# Interface mutations in a minibinder against a Penicillium C2H2-type protein

The starting design is a 65-residue minibinder that lays two helices and their connecting loop against a C2H2-type domain-containing protein from Penicillium. All structures and effects described here are computed, and none has been confirmed by experiment.

Target sequence, possibly one domain of the protein: MATMVPGPMGNNPHLHNWKCWFCENCYLGFSGILEHWEEGRCVKYGRIKELVFETPEYAWCANKLIDQFPFFCYECRAHYQQISQVYYHVERSASCQHLLHEDHCLGALQKFILDYYHAYGMDSADLM

Starting design: MSEELRELLERILEFAELGEFNLRSVIEDPGSTEREVLWTVGAVGYYLEQIRELIAEVEEEVARQ

A model of the two together, with the target as the first chain:
């Protein structure tokens, strides 16, 4: 059941369960699954921060001048340590949630991150 | 004032503004969670450390003049 009980934000389509392709645990929202992958215990390649810094199309969501808190919400400019924390914020913020639409940068970045981890899983397919 | 002093003060202002942005993101957003509050105070704590270091640099620079 991905749908939350309606509250001040109403139905939130971004707060549904995500099942990890690698360990089969479930996580709430894309922010939850990305946080799980960032920890590096399930998937060794937690290099998504470096990939975002190195990819000009997605580098807009990071401010290298803010060493320990480089990732930020483009709408409200709050800064965070991890990319997953930006998603956690925008998933729950009525004023910033529009950034998740596929026409906006966090929507595009989400798709890029999902494709990256999916491709890694396919490339790491076990020998039968 | 010297260019060195101006640059130090501008850096202090930048960190103070970052503190405002992070704080407003949780104070003004009814969807904010306790996790986000903890992330915010961690970020503000970092900004305050940077400001404290910059203040010390200002004091040293003034003493040189």
């Amino acid at each position: 059941m991905a749908t939350m009980v309606p509250g001040p934000m109403g139905n939130n389509p971004h707060l549904h369960n995500w099942k990890c392709w690698f360990c089969e645990n479930c996580y709430l929202g894309f922010s939850g699954i990305l946080e799980h992958w960032e920890e590096g215990r399930c998937v060794k390649y937690g290099r998504i921060k470096e990939l975002v810094f190195e990819t000009p199309e997605y580098a807009w969501c990071a401010n290298k001048l803010i060493d320990q808190f480089p990732f930020f919400c483009y709408e409200c400019r709050a800064h965070y340590q991890q990319i997953s924390q930006v998603y956690y914020h925008v998933e729950r913020s009525a004023s910033c949630q529009h950034l998740l639409h596929e026409d906006h940068c966090l929507g595009a970045l989400q798709k890029f991150i999902l494709d990256y981890y999916h491709a890694y899983g396919m490339d790491s397919a076990d020998l039968m | 004032m010297s260019e060195e002093l101006r640059e130090l003060l501008e850096r202090i202002l930048e960190f103070a503004e970052l503190g405002e942005f992070n704080l407003r993101s949780v104070i003004e957003d009814p969807g904010s969670t306790e996790r986000e509050v903890l992330w915010t105070v961690g970020a503000v704590g970092y900004y305050l450390e940077q400001i404290r270091e910059l203040i010390a640099e200002v004091e040293e620079e003034v003493a040189r003049q």

On binder helix 1, L18, F21 and N22 meet the target's loop residue I66 and the strand running from R77 to H79. The binder's loop reaches target S93 through D29 and target Y88 through T33. On helix 2, R35, E36 and W39 gather around target Y88, while A43 and Y46 rest on target F69. Each mutant is made from, and compared with, the working design, meaning the best one so far.

## The center of the interface

N22F, in helix 1, makes a far poorer predicted binder. The asparagine lies against target A78 and forms a hydrogen bond with the backbone of target H79. Phenylalanine cannot make that bond and needs more room. Either could be responsible, but the mutant has no reliable placement on the target to inspect.

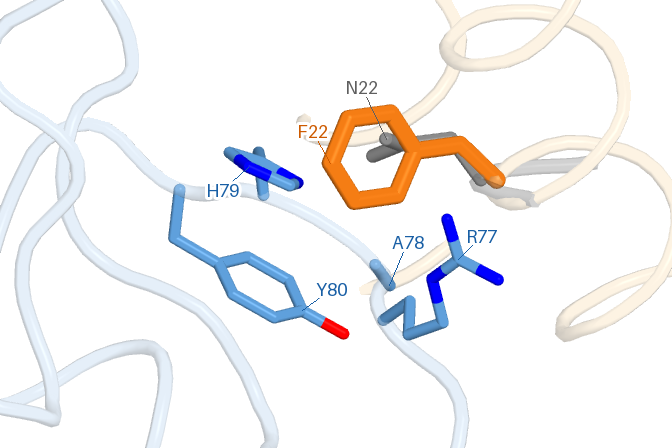
N22F overlaid on the earlier design's pose near target R77, A78, H79 and Y80, with the old side chain gray, the new one orange and target residues blue. Each close-up shows one of several predicted models, with close polar atoms joined by dashes; some don't hold up in repeat predictions, and the text doesn't count them.

The triple mutant F21V, D29H and A43L is strongly disfavored by the calculation. It alters the helix 1 contact with target R77, the loop's hydrogen bond to target S93 and the small helix 2 side chain against target F69. No trustworthy complex emerges, and the loss cannot be assigned to any one mutation.

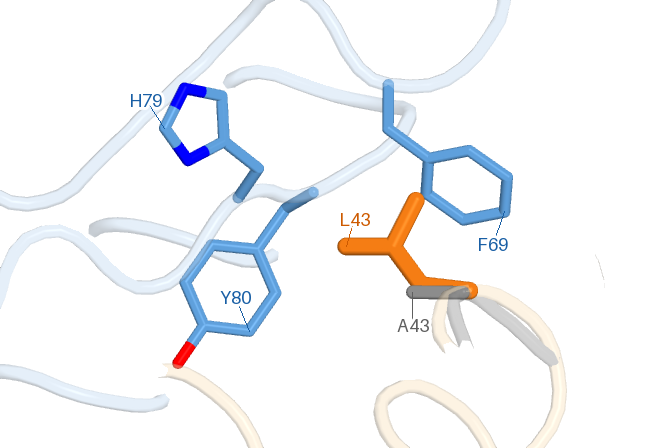
A43L overlaid on the earlier design's pose, with target F69, H79 and Y80.

E36R, in helix 2, is predicted to diminish binding sharply. The glutamate sits against target Y88 and hydrogen bonds to target H89. Arginine is longer and opposite in charge, which may suit this site poorly, although the mutant's position is too uncertain to show why.

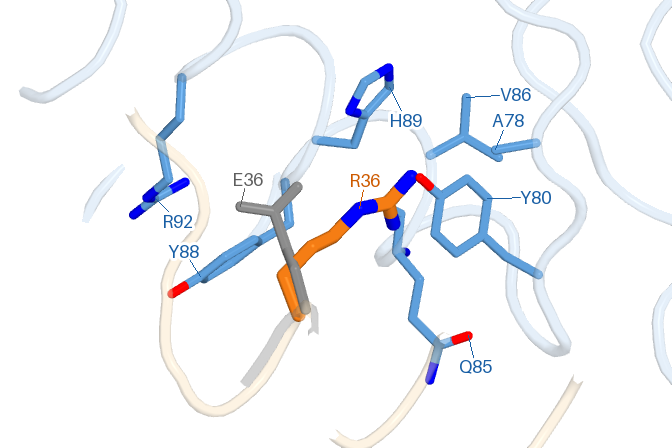
E36R overlaid on the earlier design's pose, with target residues including Y80, Y88, H89 and R92.

S25D, in helix 1, is computed to be highly unfavorable. The serine only grazes target C76, A78 and Y80, and the mutant cannot be placed with confidence. Aspartate might be partly buried here without a partner for its charge, a cost the small, neutral serine avoids. The starting design remains the working design.

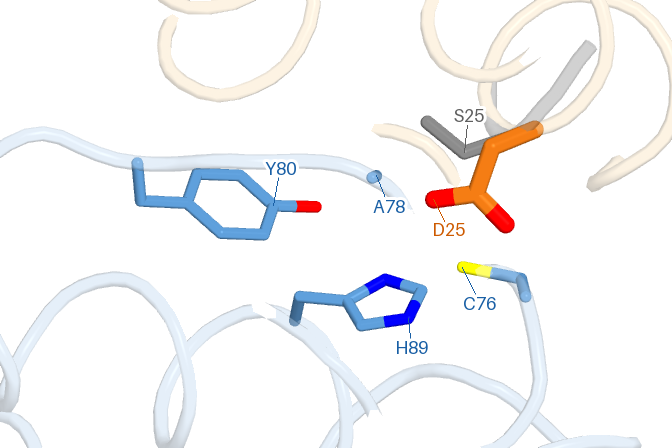
S25D overlaid on the earlier design's pose, with target C76, A78, Y80 and H89.

## The target's I66 and F69 loop and the edges of the site

G42E, in helix 2, yields a better predicted binder. Glycine hardly reaches target F69, whereas glutamate rests against the ring, presumably through the nonpolar part of its side chain. Replacing a flexible glycine may also steady the helix. This mutant becomes the working design.

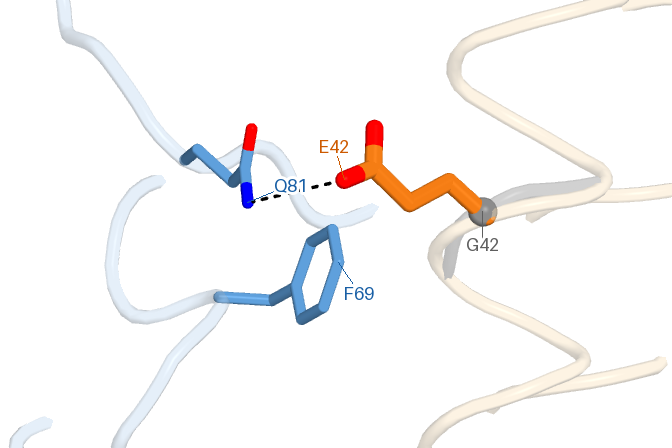
G42E with target F69 and Q81.

Together, E4K, L18V and Y47M are expected to enhance affinity. In helix 1, position 4 has no lasting target contact with either side chain, and valine at 18 keeps the leucine's contacts with target I66 and H79. In helix 2, Y47 only brushes target I66, F69 and H79, while methionine settles against I66 and F69. Binder E14 also gains a hydrogen bond to target N63, and binder D29 loses its packing against target S93.

A flexible, nonpolar methionine plausibly fits this hydrophobic patch better, but its share of the gain is not isolated. All three mutations are carried forward.

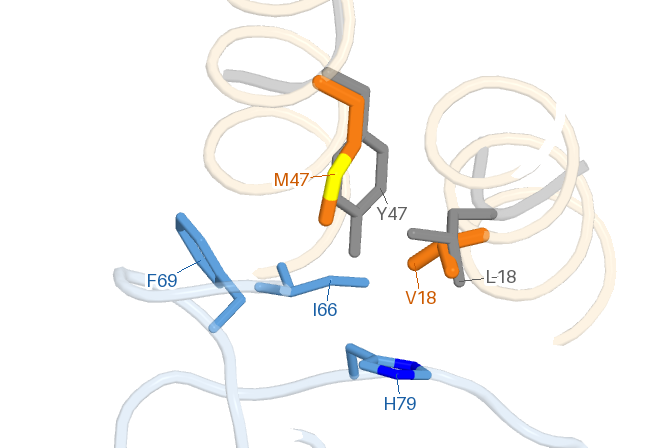
L18V and Y47M with target I66, F69 and H79.

D29V, in the binder's loop, leaves predicted binding essentially unchanged. In this working design the aspartate only skims target R92 and S93, and valine makes no steady contact, so there seems to be little to lose. D29 is retained.

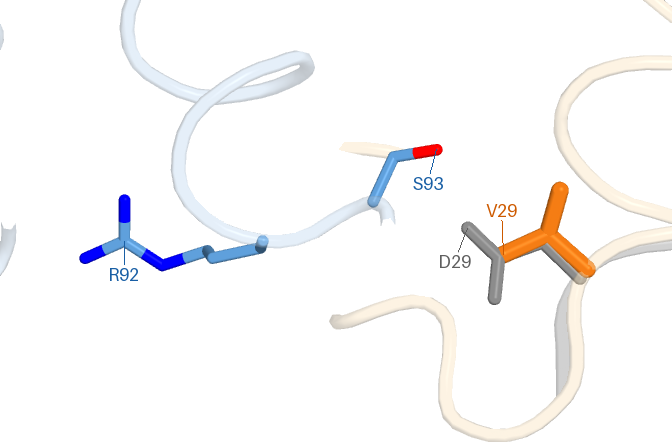
D29V with target R92 and S93.

The calculation is indifferent to F21Y, in helix 1. Both rings lie against target R77, and the added hydroxyl finds no new partner. A contact between binder F15 and target I66 disappears without evident cost. The working design keeps F21.

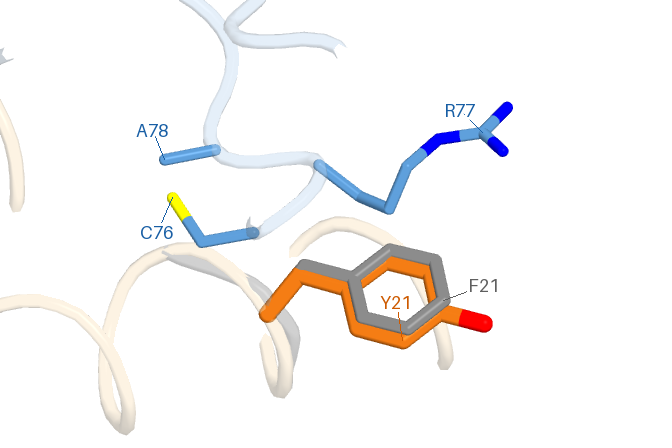
F21Y with target C76, R77 and A78.

F15H, in helix 1, is predicted to boost binding. Histidine leans on target I66 as phenylalanine does. Elsewhere, binder D29 regains its packing against target S93, and binder Y46 forms a hydrogen bond to the backbone of target Q68. The smaller, more polar ring may let the binder settle differently, though the local contact does not explain the gain. H15 joins the working design.

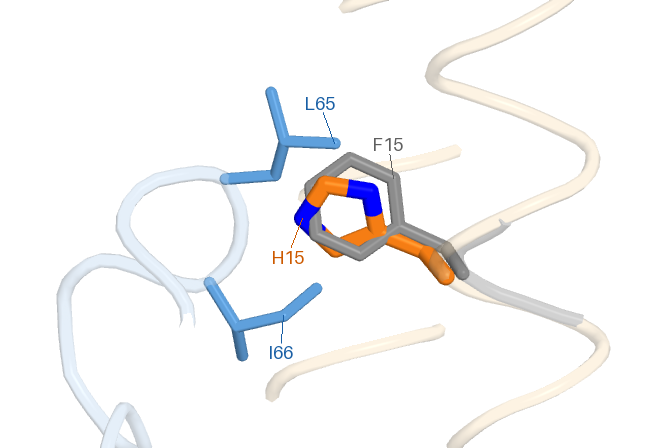
F15H with target L65 and I66.

## The binding face of helix 2

A43I is expected to reduce affinity. Isoleucine keeps the alanine's contact with target F69 and extends to target Y80, and binder N22 adds packing against target H79. However, binder Y46 loses its hydrogen bond to the target Q68 backbone, and binder E36 no longer packs against target H89. The branched side chain probably displaces the helix, adding contact locally at the expense of the fit on either side. A43 stays.

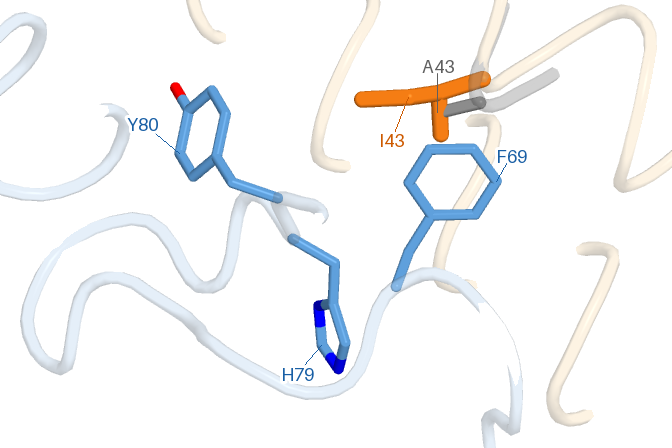
A43I with target F69, H79 and Y80.

E42Y is disfavored by the calculation. The glutamate now touches target F69 and Q81 only lightly, and tyrosine merely grazes F69, so no substantial ring stacking results. Binder E14 gains contact with target I66, but binder V18 loses it, and binder D29 gives up both its hydrogen bond and its packing with target S93. The bulky ring may shift the binder, and E42 is kept.

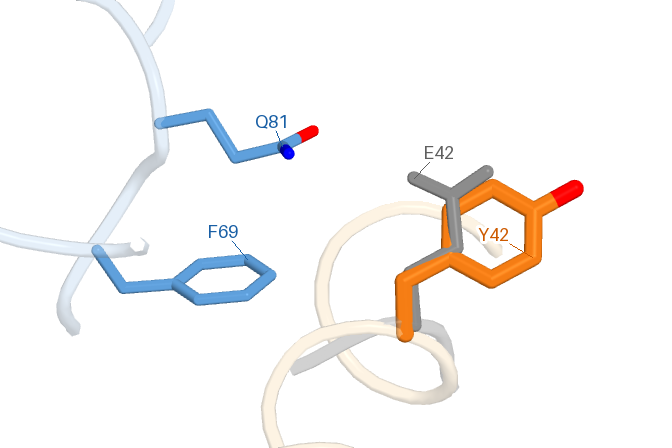
E42Y with target F69 and Q81.

Binder R35K is computed to be about neutral. Lysine preserves the positive charge and the contact with target Y88, but the salt bridge to target E35 is lost, as is the packing of binder D29 on target S93. That salt bridge therefore appears to contribute little. The working design retains arginine.

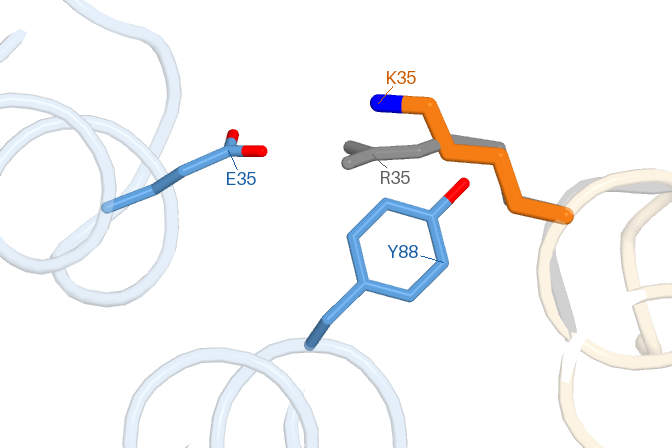
Binder R35K with target E35 and Y88.

## Polar contacts and the face of helix 1

N22Y is predicted to diminish binding severely. The asparagine still contacts target A78 and the H79 backbone, while the mutant has no dependable pose. Tyrosine can form hydrogen bonds, but its hydroxyl lies much farther from the helix than the asparagine amide. Together with N22F, this suggests that an aromatic ring does not fit against the strand.

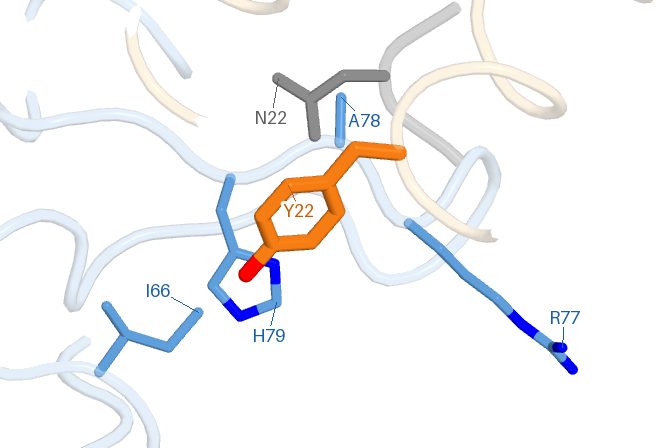
N22Y with target I66, R77, A78 and H79.

E36R, now made in the current working design, gives a poorer predicted binder. This time a complex is modelled. Arginine keeps the glutamate's packing on target Y88 and H89 and a hydrogen bond to H89, and adds a hydrogen bond to target Y80. Binder S25 also comes against target C76. These extra contacts do not account for the loss. A positive charge near target R92 may be costly, which would fit both E36R mutants. E36 stays.

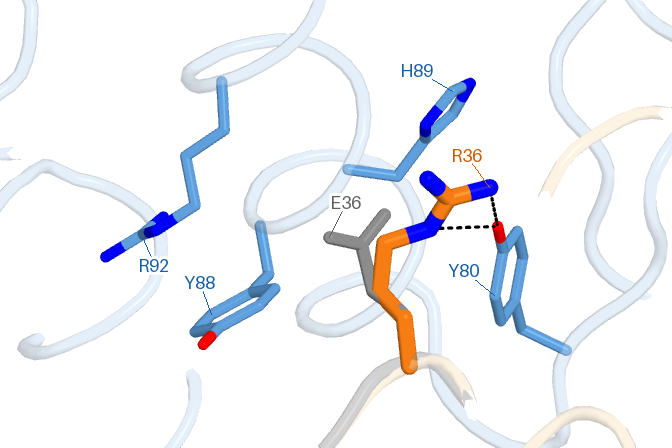
E36R with target Y80, Y88, H89 and R92.

The combination of F21R, N22I and M47W is computed to be very unfavorable. It puts a positive charge beside target R77, removes the amide that bonds to the target H79 backbone, and sets a large ring where methionine meets target I66 and F69. The complex is too uncertain to interpret, and any of the three could contribute. None is adopted.

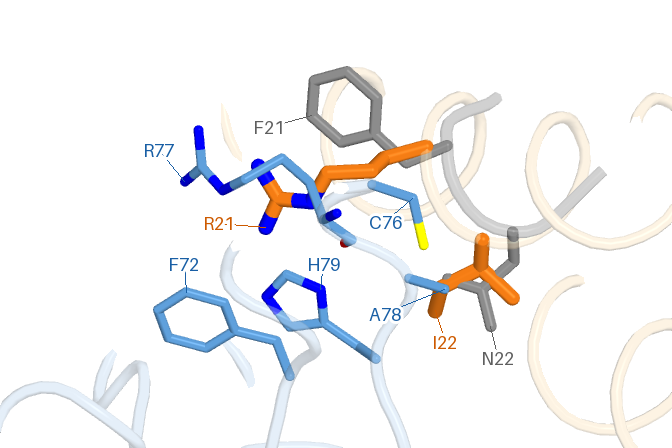
F21R and N22I overlaid on the earlier design's pose, with target F72, C76, R77, A78 and H79.

E14Q, in helix 1, has no appreciable effect on predicted affinity. The glutamate's hydrogen bond to target N63 gives way to a faint contact with target L65. Binder D29 also loses its contacts with target S93, and binder E36 its packing on target H89. These interactions seem dispensable here, but with no gain, E14 remains.

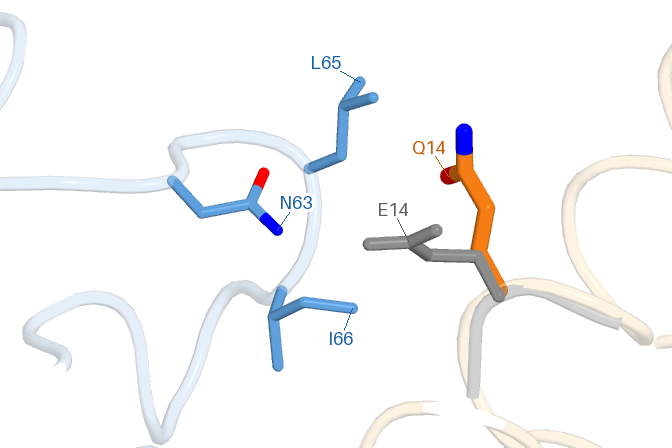
E14Q with target N63, L65 and I66.

F21S is neither favored nor disfavored by the calculation. Serine still contacts target R77 despite its much smaller size, which suggests that the aromatic ring adds little. The working design is unchanged.

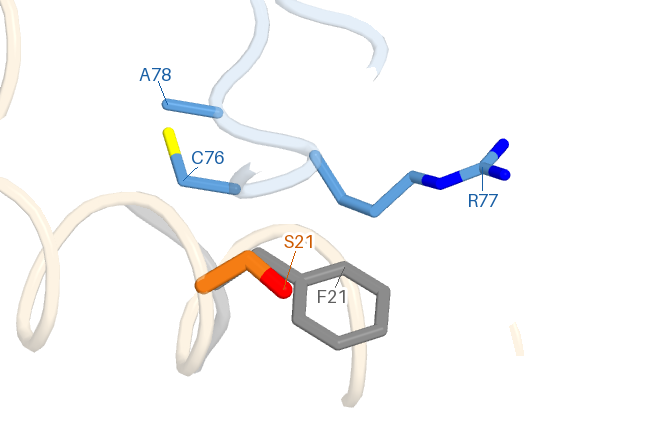
F21S with target C76, R77 and A78.

E14L is expected to leave affinity about the same. Leucine trades the hydrogen bond to target N63 for nonpolar contact with target L65 and I66. Polar and hydrophobic side chains apparently serve equally well here, and the mutation is not carried forward.

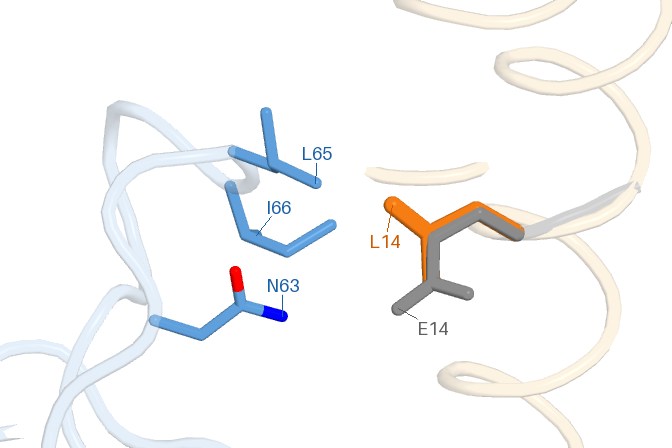
E14L with target N63, L65 and I66.

## The complete interface

The best design overall carries E4K, F15H, L18V, G42E and Y47M. It is a far better predicted binder than the starting design, and its interface is modelled with confidence.

Final design: MSEKLRELLERILEHAEVGEFNLRSVIEDPGSTEREVLWTVEAVGYMLEQIRELIAEVEEEVARQ

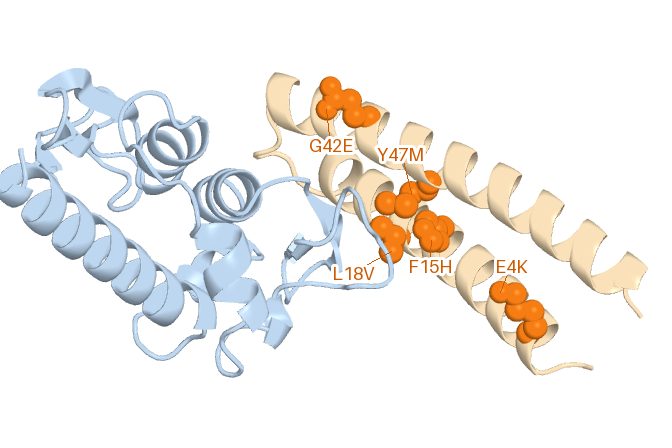
The whole final complex, with the target pale blue, the binder pale orange and side chains that differ from the start as orange spheres.

The predictions favor keeping the binder's central polar residues: N22 against the target H79 backbone, E36 beside target Y88 and H89, and a small, neutral S25. Binder T33, W39 and Y46 also hold their contacts, with target Y88, the Y80, Q85 and Y88 cluster, and Q68 and F69 respectively, although their importance is untested.

Around target I66 and F69, the calculations favor moderately sized side chains on the binder: histidine at 15, glutamate at 42 and a small alanine at 43. Valine at 18 and methionine at 47 are supported only as part of a group that includes K4. Binder positions 14, 21, 29 and 35 tolerate the single substitutions tried.

The changes predicted to be worth avoiding are aromatic rings at binder position 22, aspartate at 25, arginine at 36, tyrosine at 42 and isoleucine at 43. In these models, added contacts are no guarantee of a gain, and size and charge must also suit the site.